Designing a minibinder for a Novosphingobium DUF1330 protein

A lone arginine stands at the edge of an alanine-rich helical surface on the target, a DUF1330 domain-containing protein from Novosphingobium. The binder, 86 residues long, meets this surface with its first two helices. All structures and effects on binding described here come from computer prediction, not from experiment.

Target sequence: MTDTPKGYVVAEVDVHDAEGFAAYRAAVPAVIAQFGGRYVVRGGAITGVEGGAPTGRIVIVEFPSKAQAEAFVNSAEYAPVAAIRQRTSSSRLFVVEGVEG

Starting binder: DNENEDENEDEKNRRLYEDILIILYVVYRSVKKLKERGEDPEEIRKLAEDGVSVAEKLMKKAGLNDEEVRKKFEEFKRKLMRLASQ

This is the structural model for those sequences.
């Protein structure tokens, strides 16, 4: 009966190699899906309100739990894909637990 | 390898090709695991098709038309689409 709170991978990504980053965009949805993730934000328009808006695109991926989001970011499947992102962009990623449903 | 500027175009294209192959391999393994779990066949097919479609576009942008490259890509594409269609 009790549902586990969702987990979220939140990323701010400033792309500086668009061609290389396109390869990352092609692969990462399949790995996300393998770990049960769903995009809830994927580079949508940003309106700054206070404190300065992010300079890069924002990505938020929802996973069934924080543990599952952590499994994704630490996975052998994601590692080579993450390396492409790291080479082609400056990014900040973290995992945060959502509220209980 | 990033040090020799006159060779940068060929090295960038080779790097992009290697990234494309890694990404197709990762997509293949992810699709296989999703199928083993009995996940939604429509979602699995879409993931496979999207990966192939983007990889093809990237190969064209990089000018990757070598016969060996095309052969490996087509072989992998066939394996992936057969897996996704089972």
């Amino acid at each position: 009966m009790t549902d586990t709170p969702k987990g979220y991978v939140v990323a701010e990504v400033d792309v500086h190699d668009a061609e290389g980053f396109a390869a990352y965009r092609a692969a990462v949805p399949a790995v996300i899906a393998q770990f049960g993730g769903r995009y809830v934000v994927r580079g949508g328009a940003i309106t700054g309100v206070e404190g300065g808006a992010p300079t890069g695109r924002i990505v938020i991926v929802e996973f069934p739990s924080k543990a599952q989001a952590e499994a994704f970011v630490n996975s052998a499947e994601y590692a080579p894909v993450a390396a492409i992102r790291q080479r082609t962009s400056s990014s900040r990623l973290f995992v945060v637990e959502g509220v209980e449903g | 390898d990033n040090e020799n500027e006159d060779e940068n175009e060929d090295e960038k294209n080779r790097r992009l090709y290697e990234d494309i192959l890694i990404i197709l391999y990762v997509v293949y393994r992810s699709v296989k695991k999703l199928k083993e779990r009995g996940e939604d066949p429509e979602e699995i097919r879409k993931l496979a098709e999207d990966g192939v479609s983007v990889a093809e576009k990237l190969m064209k942008k990089a000018g990757l038309n070598d016969e060996e490259v095309r052969k490996k890509f087509e072989e992998f594409k066939r394996k992936l689409m057969r897996l996704a269609s089972q």

1. Q: What do I20→V and E67→Q do to the starting binder?

A: Predicted affinity increases, and both mutations are kept. Neither position, in helix 1 or helix 3, steadily touches the target before or after. Binder K12 gains a salt bridge to target E19, but any link to the mutations is indirect.

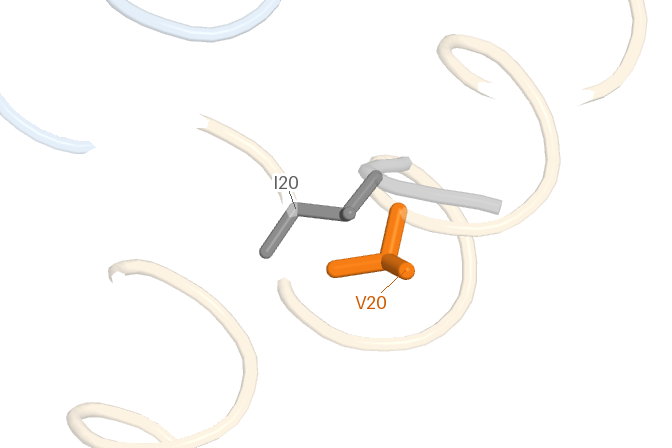
I20→V, with no target residue near enough to draw; close-ups show old side chains in gray, new ones in orange and target residues in blue. The close-ups each come from a single predicted structure, whose polar contacts are dashed; the text goes by what most predictions agree on, which may be fewer bonds.

2. Q: How do K12→Y and E43→F compare with the best design so far?

A: They rank about the same and are not kept. Binder Y12 trades the lysine's salt bridge for a hydrogen bond and packing with target D17, while F43 in helix 2 reaches target A33. Gains and losses may cancel.

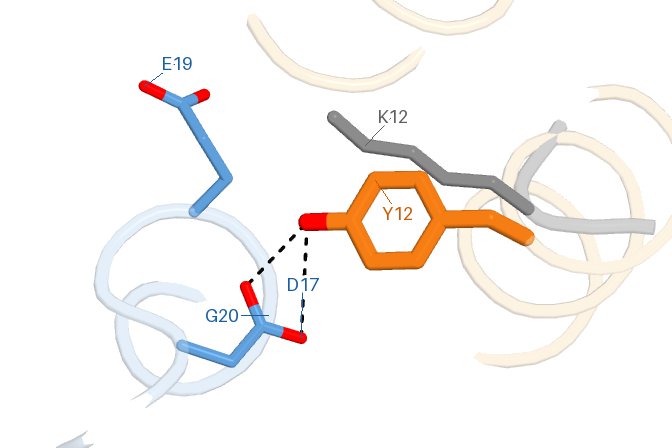
K12→Y beside target D17, E19 and G20.

3. Q: What follows from K33→H and L34→F?

A: The calculation strongly disfavors them. Both original helix 1 residues lie against target Q34, and the leucine also covers target A33. The rings may fit poorly here, but without a reliable binding pose that remains a guess.

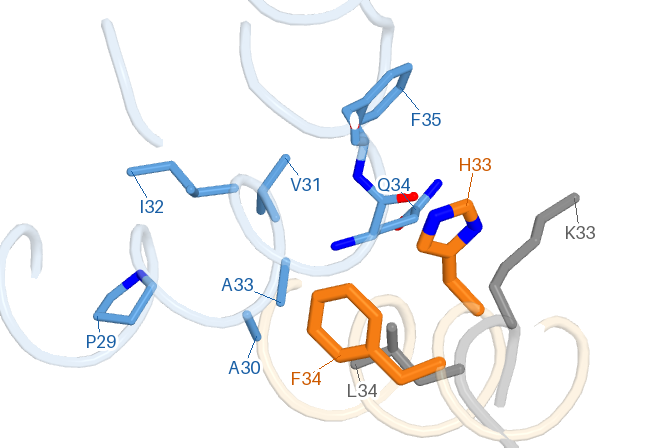
L34→F and K33→H, overlaid on the earlier pose, near target A30, A33 and Q34.

4. Q: What about K12→R with G51→F?

A: The modelled interaction gets stronger, and both carry forward. Binder R12 only grazes target D17 and lacks the lysine's salt bridge. In helix 2, F51 covers target A26 and A27, where glycine offered almost nothing. Burying these alanines plausibly helps, though neither mutation is tested alone.

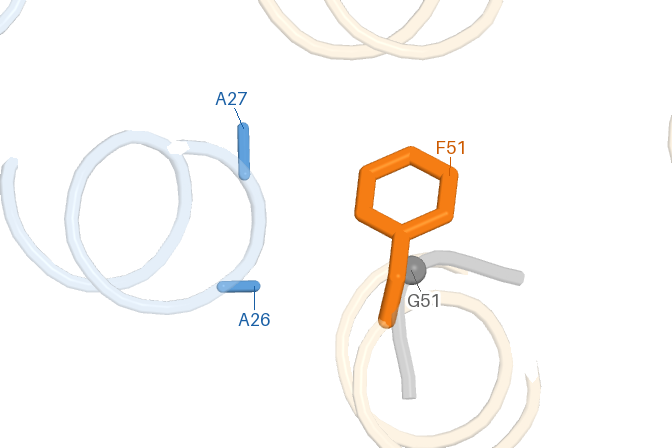
G51→F beside target A26 and A27.

5. Q: How do D19→F and L34→W fare?

A: They rank far lower, and the binder finds no dependable pose. Binder D19 had packed against target I84 and paired with target R87, a salt bridge phenylalanine cannot make. Tryptophan may also crowd the leucine's place at target A33 and Q34.

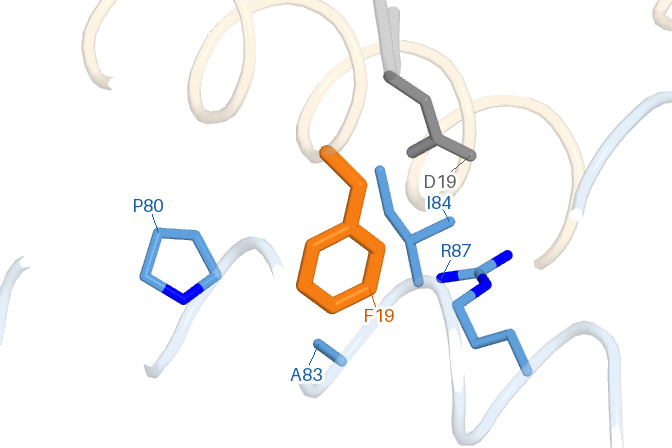
D19→F near target P80, A83, I84 and R87.

6. Q: What happens with I23→E and L34→I?

A: Predicted affinity decreases sharply, leaving the pose uncertain. Binder I23 had rested on target A23 and A27, whose methyl groups offer a carboxylate no partner. That mismatch is a likely cause, although isoleucine's earlier branching at binder position 34 could contribute.

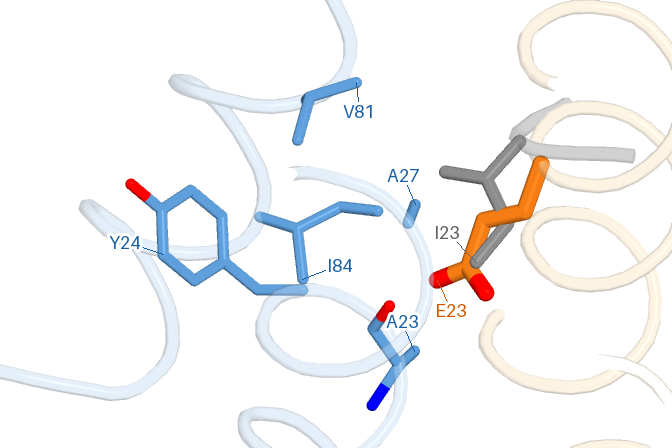
I23→E, overlaid on the earlier pose, near target A23, A27, V81 and I84.

7. Q: What is the effect of S30→H and L58→R?

A: They are expected to reduce affinity greatly, and no trustworthy pose emerges. Binder S30 had nestled against target A30 and hydrogen-bonded to target Q34, while L58 in helix 2 covered target A22 and A23. Histidine may be too bulky for the first spot, and arginine too polar for the second.

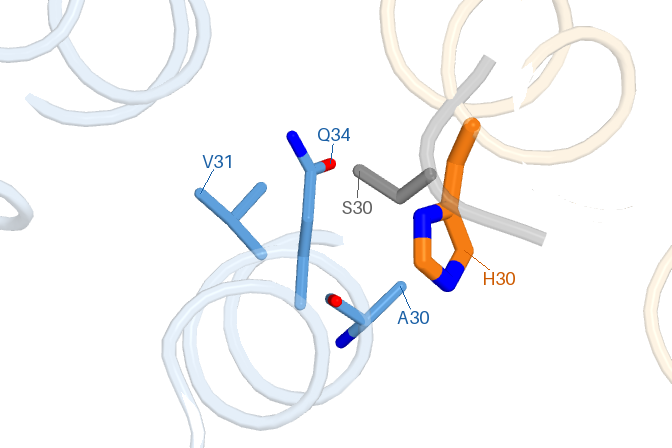
S30→H near target A30, V31 and Q34.

8. Q: Where do R12→Y and F76→L leave the design?

A: It ranks higher and becomes the best design so far. Where arginine scarcely reached, binder Y12 packs against target D17 and hydrogen-bonds to it and to the backbone of target G20. Neither side chain at position 76, in helix 3, holds a target contact. Tyrosine is the visible explanation, but it brought no net gain in round 2, so L76 may matter too.

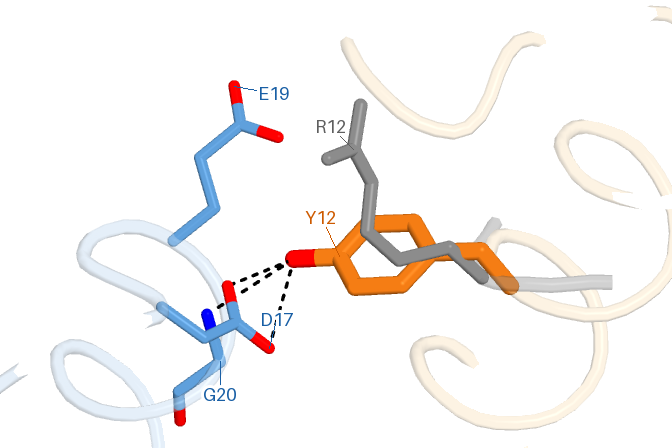
R12→Y beside target D17, E19 and G20.

9. Q: What comes of R37→L and K61→R?

A: Predicted affinity holds steady, and neither is adopted. Binder L37 loses the arginine's hydrogen bond to the backbone of target Q34, suggesting that bond is dispensable. In helix 2, R61 preserves the lysine's packing and salt bridge with target E19.

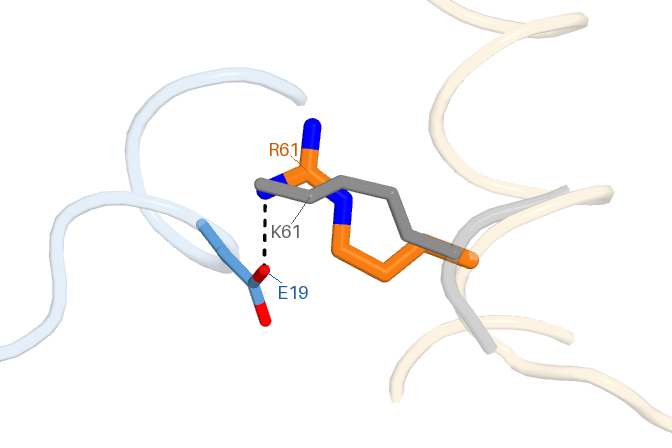
K61→R beside target E19.

10. Q: How does the calculation treat L16→I and L47→F?

A: It shows no real preference, so the design stays as it is. Either side chain at binder position 16 merely brushes target E19 and G20. F47 in helix 2 keeps the leucine's contacts with target P29 and A30 and adds target A33, but binder V27 slips off target A30.

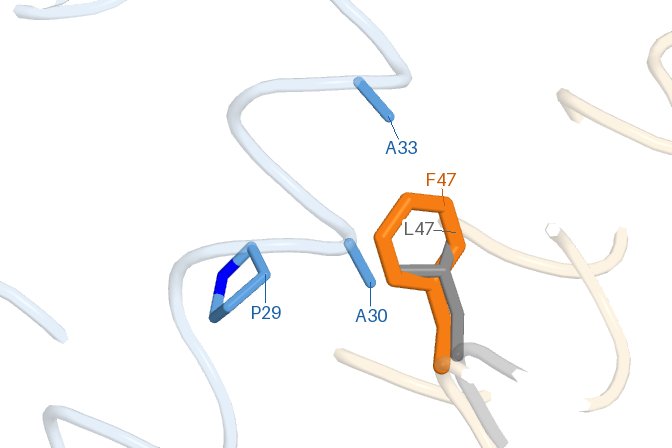
L47→F near target P29, A30 and A33.

11. Q: And L34→D with L47→W?

A: The modelled interaction gets much weaker. Binder D34 largely withdraws from target A33 and Q34, and W47 holds target A30 but loses target P29. A short, charged side chain probably replaces leucine's nonpolar cover poorly, and tryptophan may be oversized.

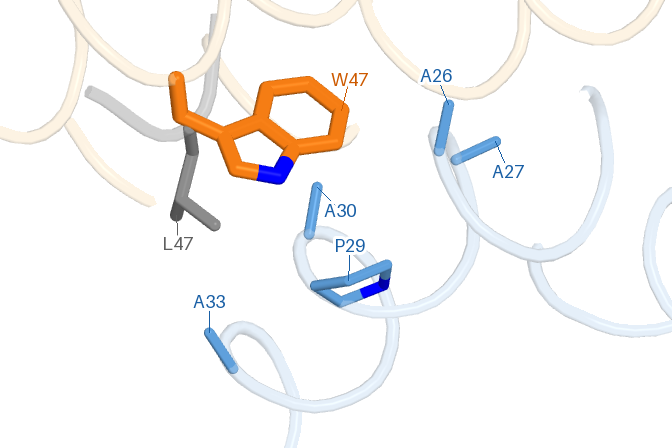
L47→W near target P29, A30 and A33.

12. Q: What do Y12→F and L16→I change?

A: Predicted affinity decreases. Binder F12 packs against target D17 and E19 but, lacking a hydroxyl, forms no hydrogen bonds. I16 stays peripheral and was tolerated in round 10, which points to the missing hydroxyl.

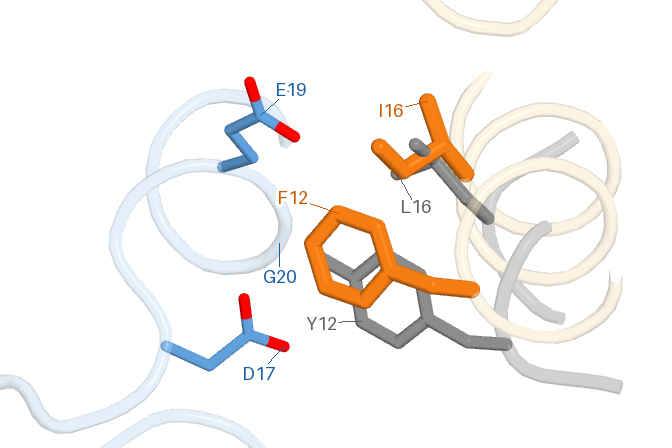
Y12→F and L16→I near target D17, E19 and G20.

13. Q: How do V27→E and L58→M rank?

A: They rank lower. Binder V27 in helix 1 had packed against target A27 and A30, which glutamate only skims. M58 retains the contacts with target A22 and A23, so charge facing the alanines seems the likelier problem.

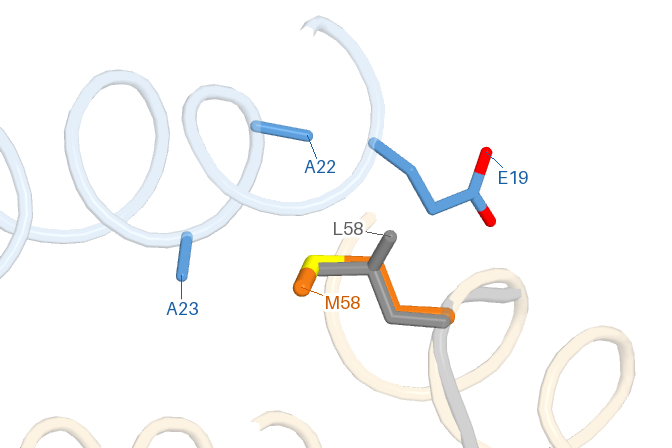
L58→M near target E19, A22 and A23.

14. Q: What results from V27→N and F51→A?

A: The modelled interaction is essentially unchanged, and the pair is set aside. Binder A51 gives up most of the ring's packing on target A26 and A27, while N27 swaps valine's packing for a hydrogen bond to the target A27 backbone. Either that bond compensates, or F51 matters less than round 4 suggests.

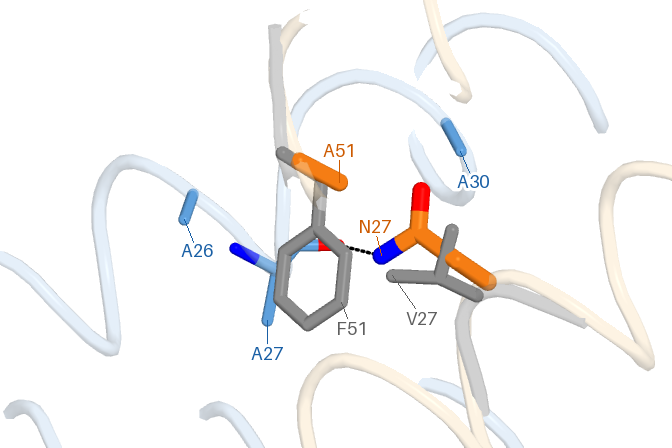
V27→N and F51→A near target A26, A27 and A30.

15. Q: What do D19→Y and S30→T bring?

A: The pair is heavily disfavored by the calculation. Binder Y19 spreads over target G20, I84, R87 and T88 but forfeits the salt bridge, while T30 keeps the serine's contacts. Charge pairing with target R87 may be worth more than broader packing, though threonine's extra methyl could also hurt.

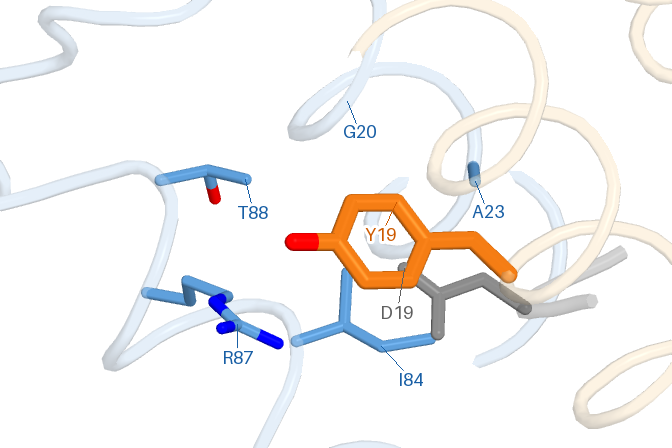
D19→Y near target G20, I84, R87 and T88.

16. Q: How do Y12→K and S30→N perform?

A: Predicted affinity decreases steeply. Binder K12 exchanges the tyrosine's hydrogen bonds for a salt bridge to target E19. N30 reaches target V31 and E77 but loses the hydrogen bond to target Q34. Both losses may count.

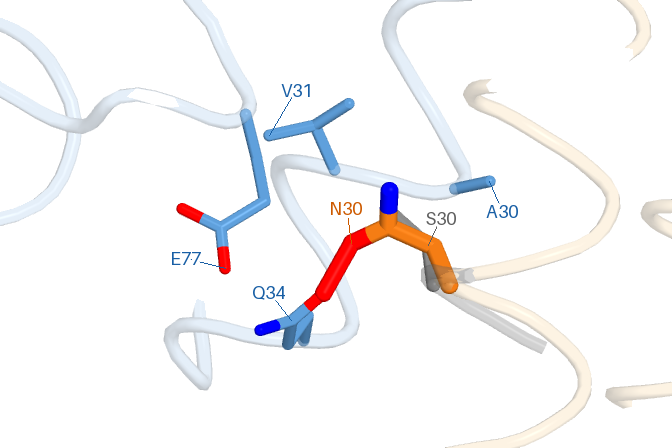
S30→N near target A30, V31, Q34 and E77.

17. Q: What is predicted for R37→G and F51→Q?

A: The modelled interaction gets weaker. Binder G37 loses hold of target Q34, while Q51 packs against target A26 and hydrogen-bonds to the target A27 backbone. Both positions tolerated other substitutions, so contacts alone explain little; glycine may destabilize helix 1.

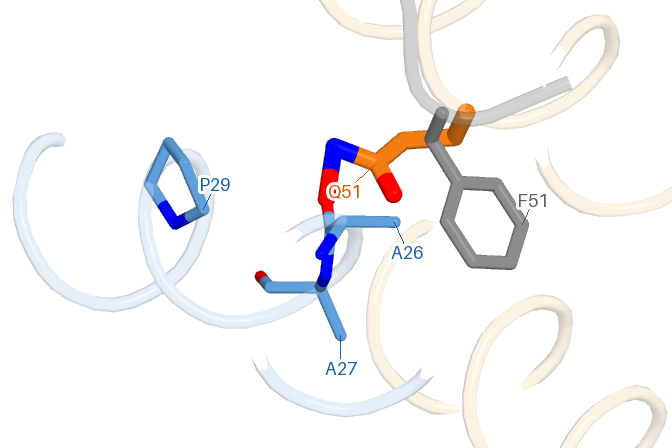
F51→Q near target A26, A27 and P29.

18. Q: How about K33→Y and L34→N?

A: These are expected to reduce affinity. Binder Y33 still leans on target Q34, and N34 keeps its packing while adding hydrogen bonds to the backbone of target A30 and Q34. However, binder V27, R37 and L58 lose contacts, suggesting a less snug fit overall.

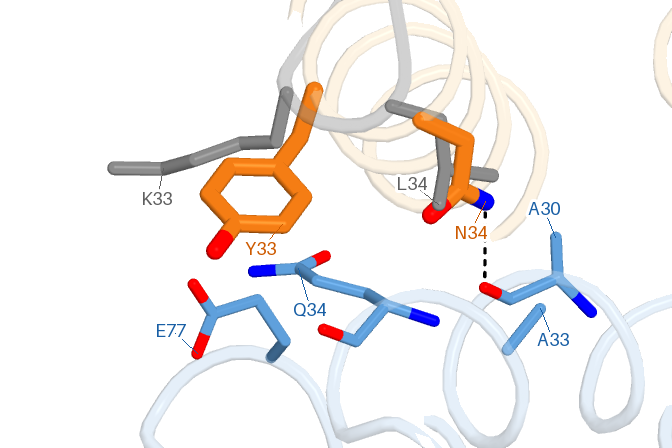
L34→N and K33→Y near target A30, A33, Q34 and E77.

19. Q: What happens with V27→L and L58→V?

A: The design ranks lower. Binder L27 keeps target A27 but loses target A30, and V58 appears too short to reach target A22 and A23. Even among nonpolar side chains, length seems to matter.

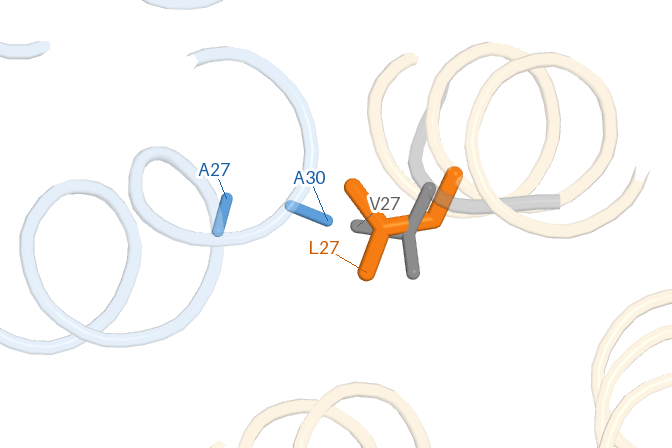
V27→L beside target A27 and A30.

The best design overall comes from round 8 and carries K12→Y, I20→V, G51→F, E67→Q and F76→L. It ranks far higher than the start, with a confidently predicted interface.

Final binder: DNENEDENEDEYNRRLYEDVLIILYVVYRSVKKLKERGEDPEEIRKLAEDFVSVAEKLMKKAGLNDQEVRKKFEELKRKLMRLASQ

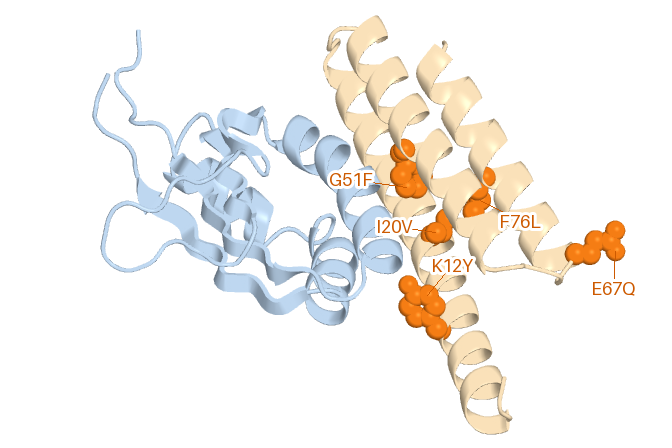
The final complex, with the target in pale blue, the binder in pale orange and side chains that differ from the start as orange spheres.

Since every mutation is tested with a partner, preferences at single positions are inferences. The predictions favor nonpolar cover for the target's alanine-rich helix, supplied by binder I23, V27, L34, L47, V54 and L58, with V26 against target V81. Every variant replacing binder L34 ranks lower, whereas positions 37 and 51 allow some variation.

Around that core, the predictions favor specific polar partners: binder Y12 with its hydroxyl for target D17 and G20, acidic D19 for target R87, small S30 for target Q34, and lysine or arginine at binder position 61 for target E19. They argue against charges facing the alanines, rings at binder positions 19 and 34, anything larger than serine at 30, and a short side chain at 58.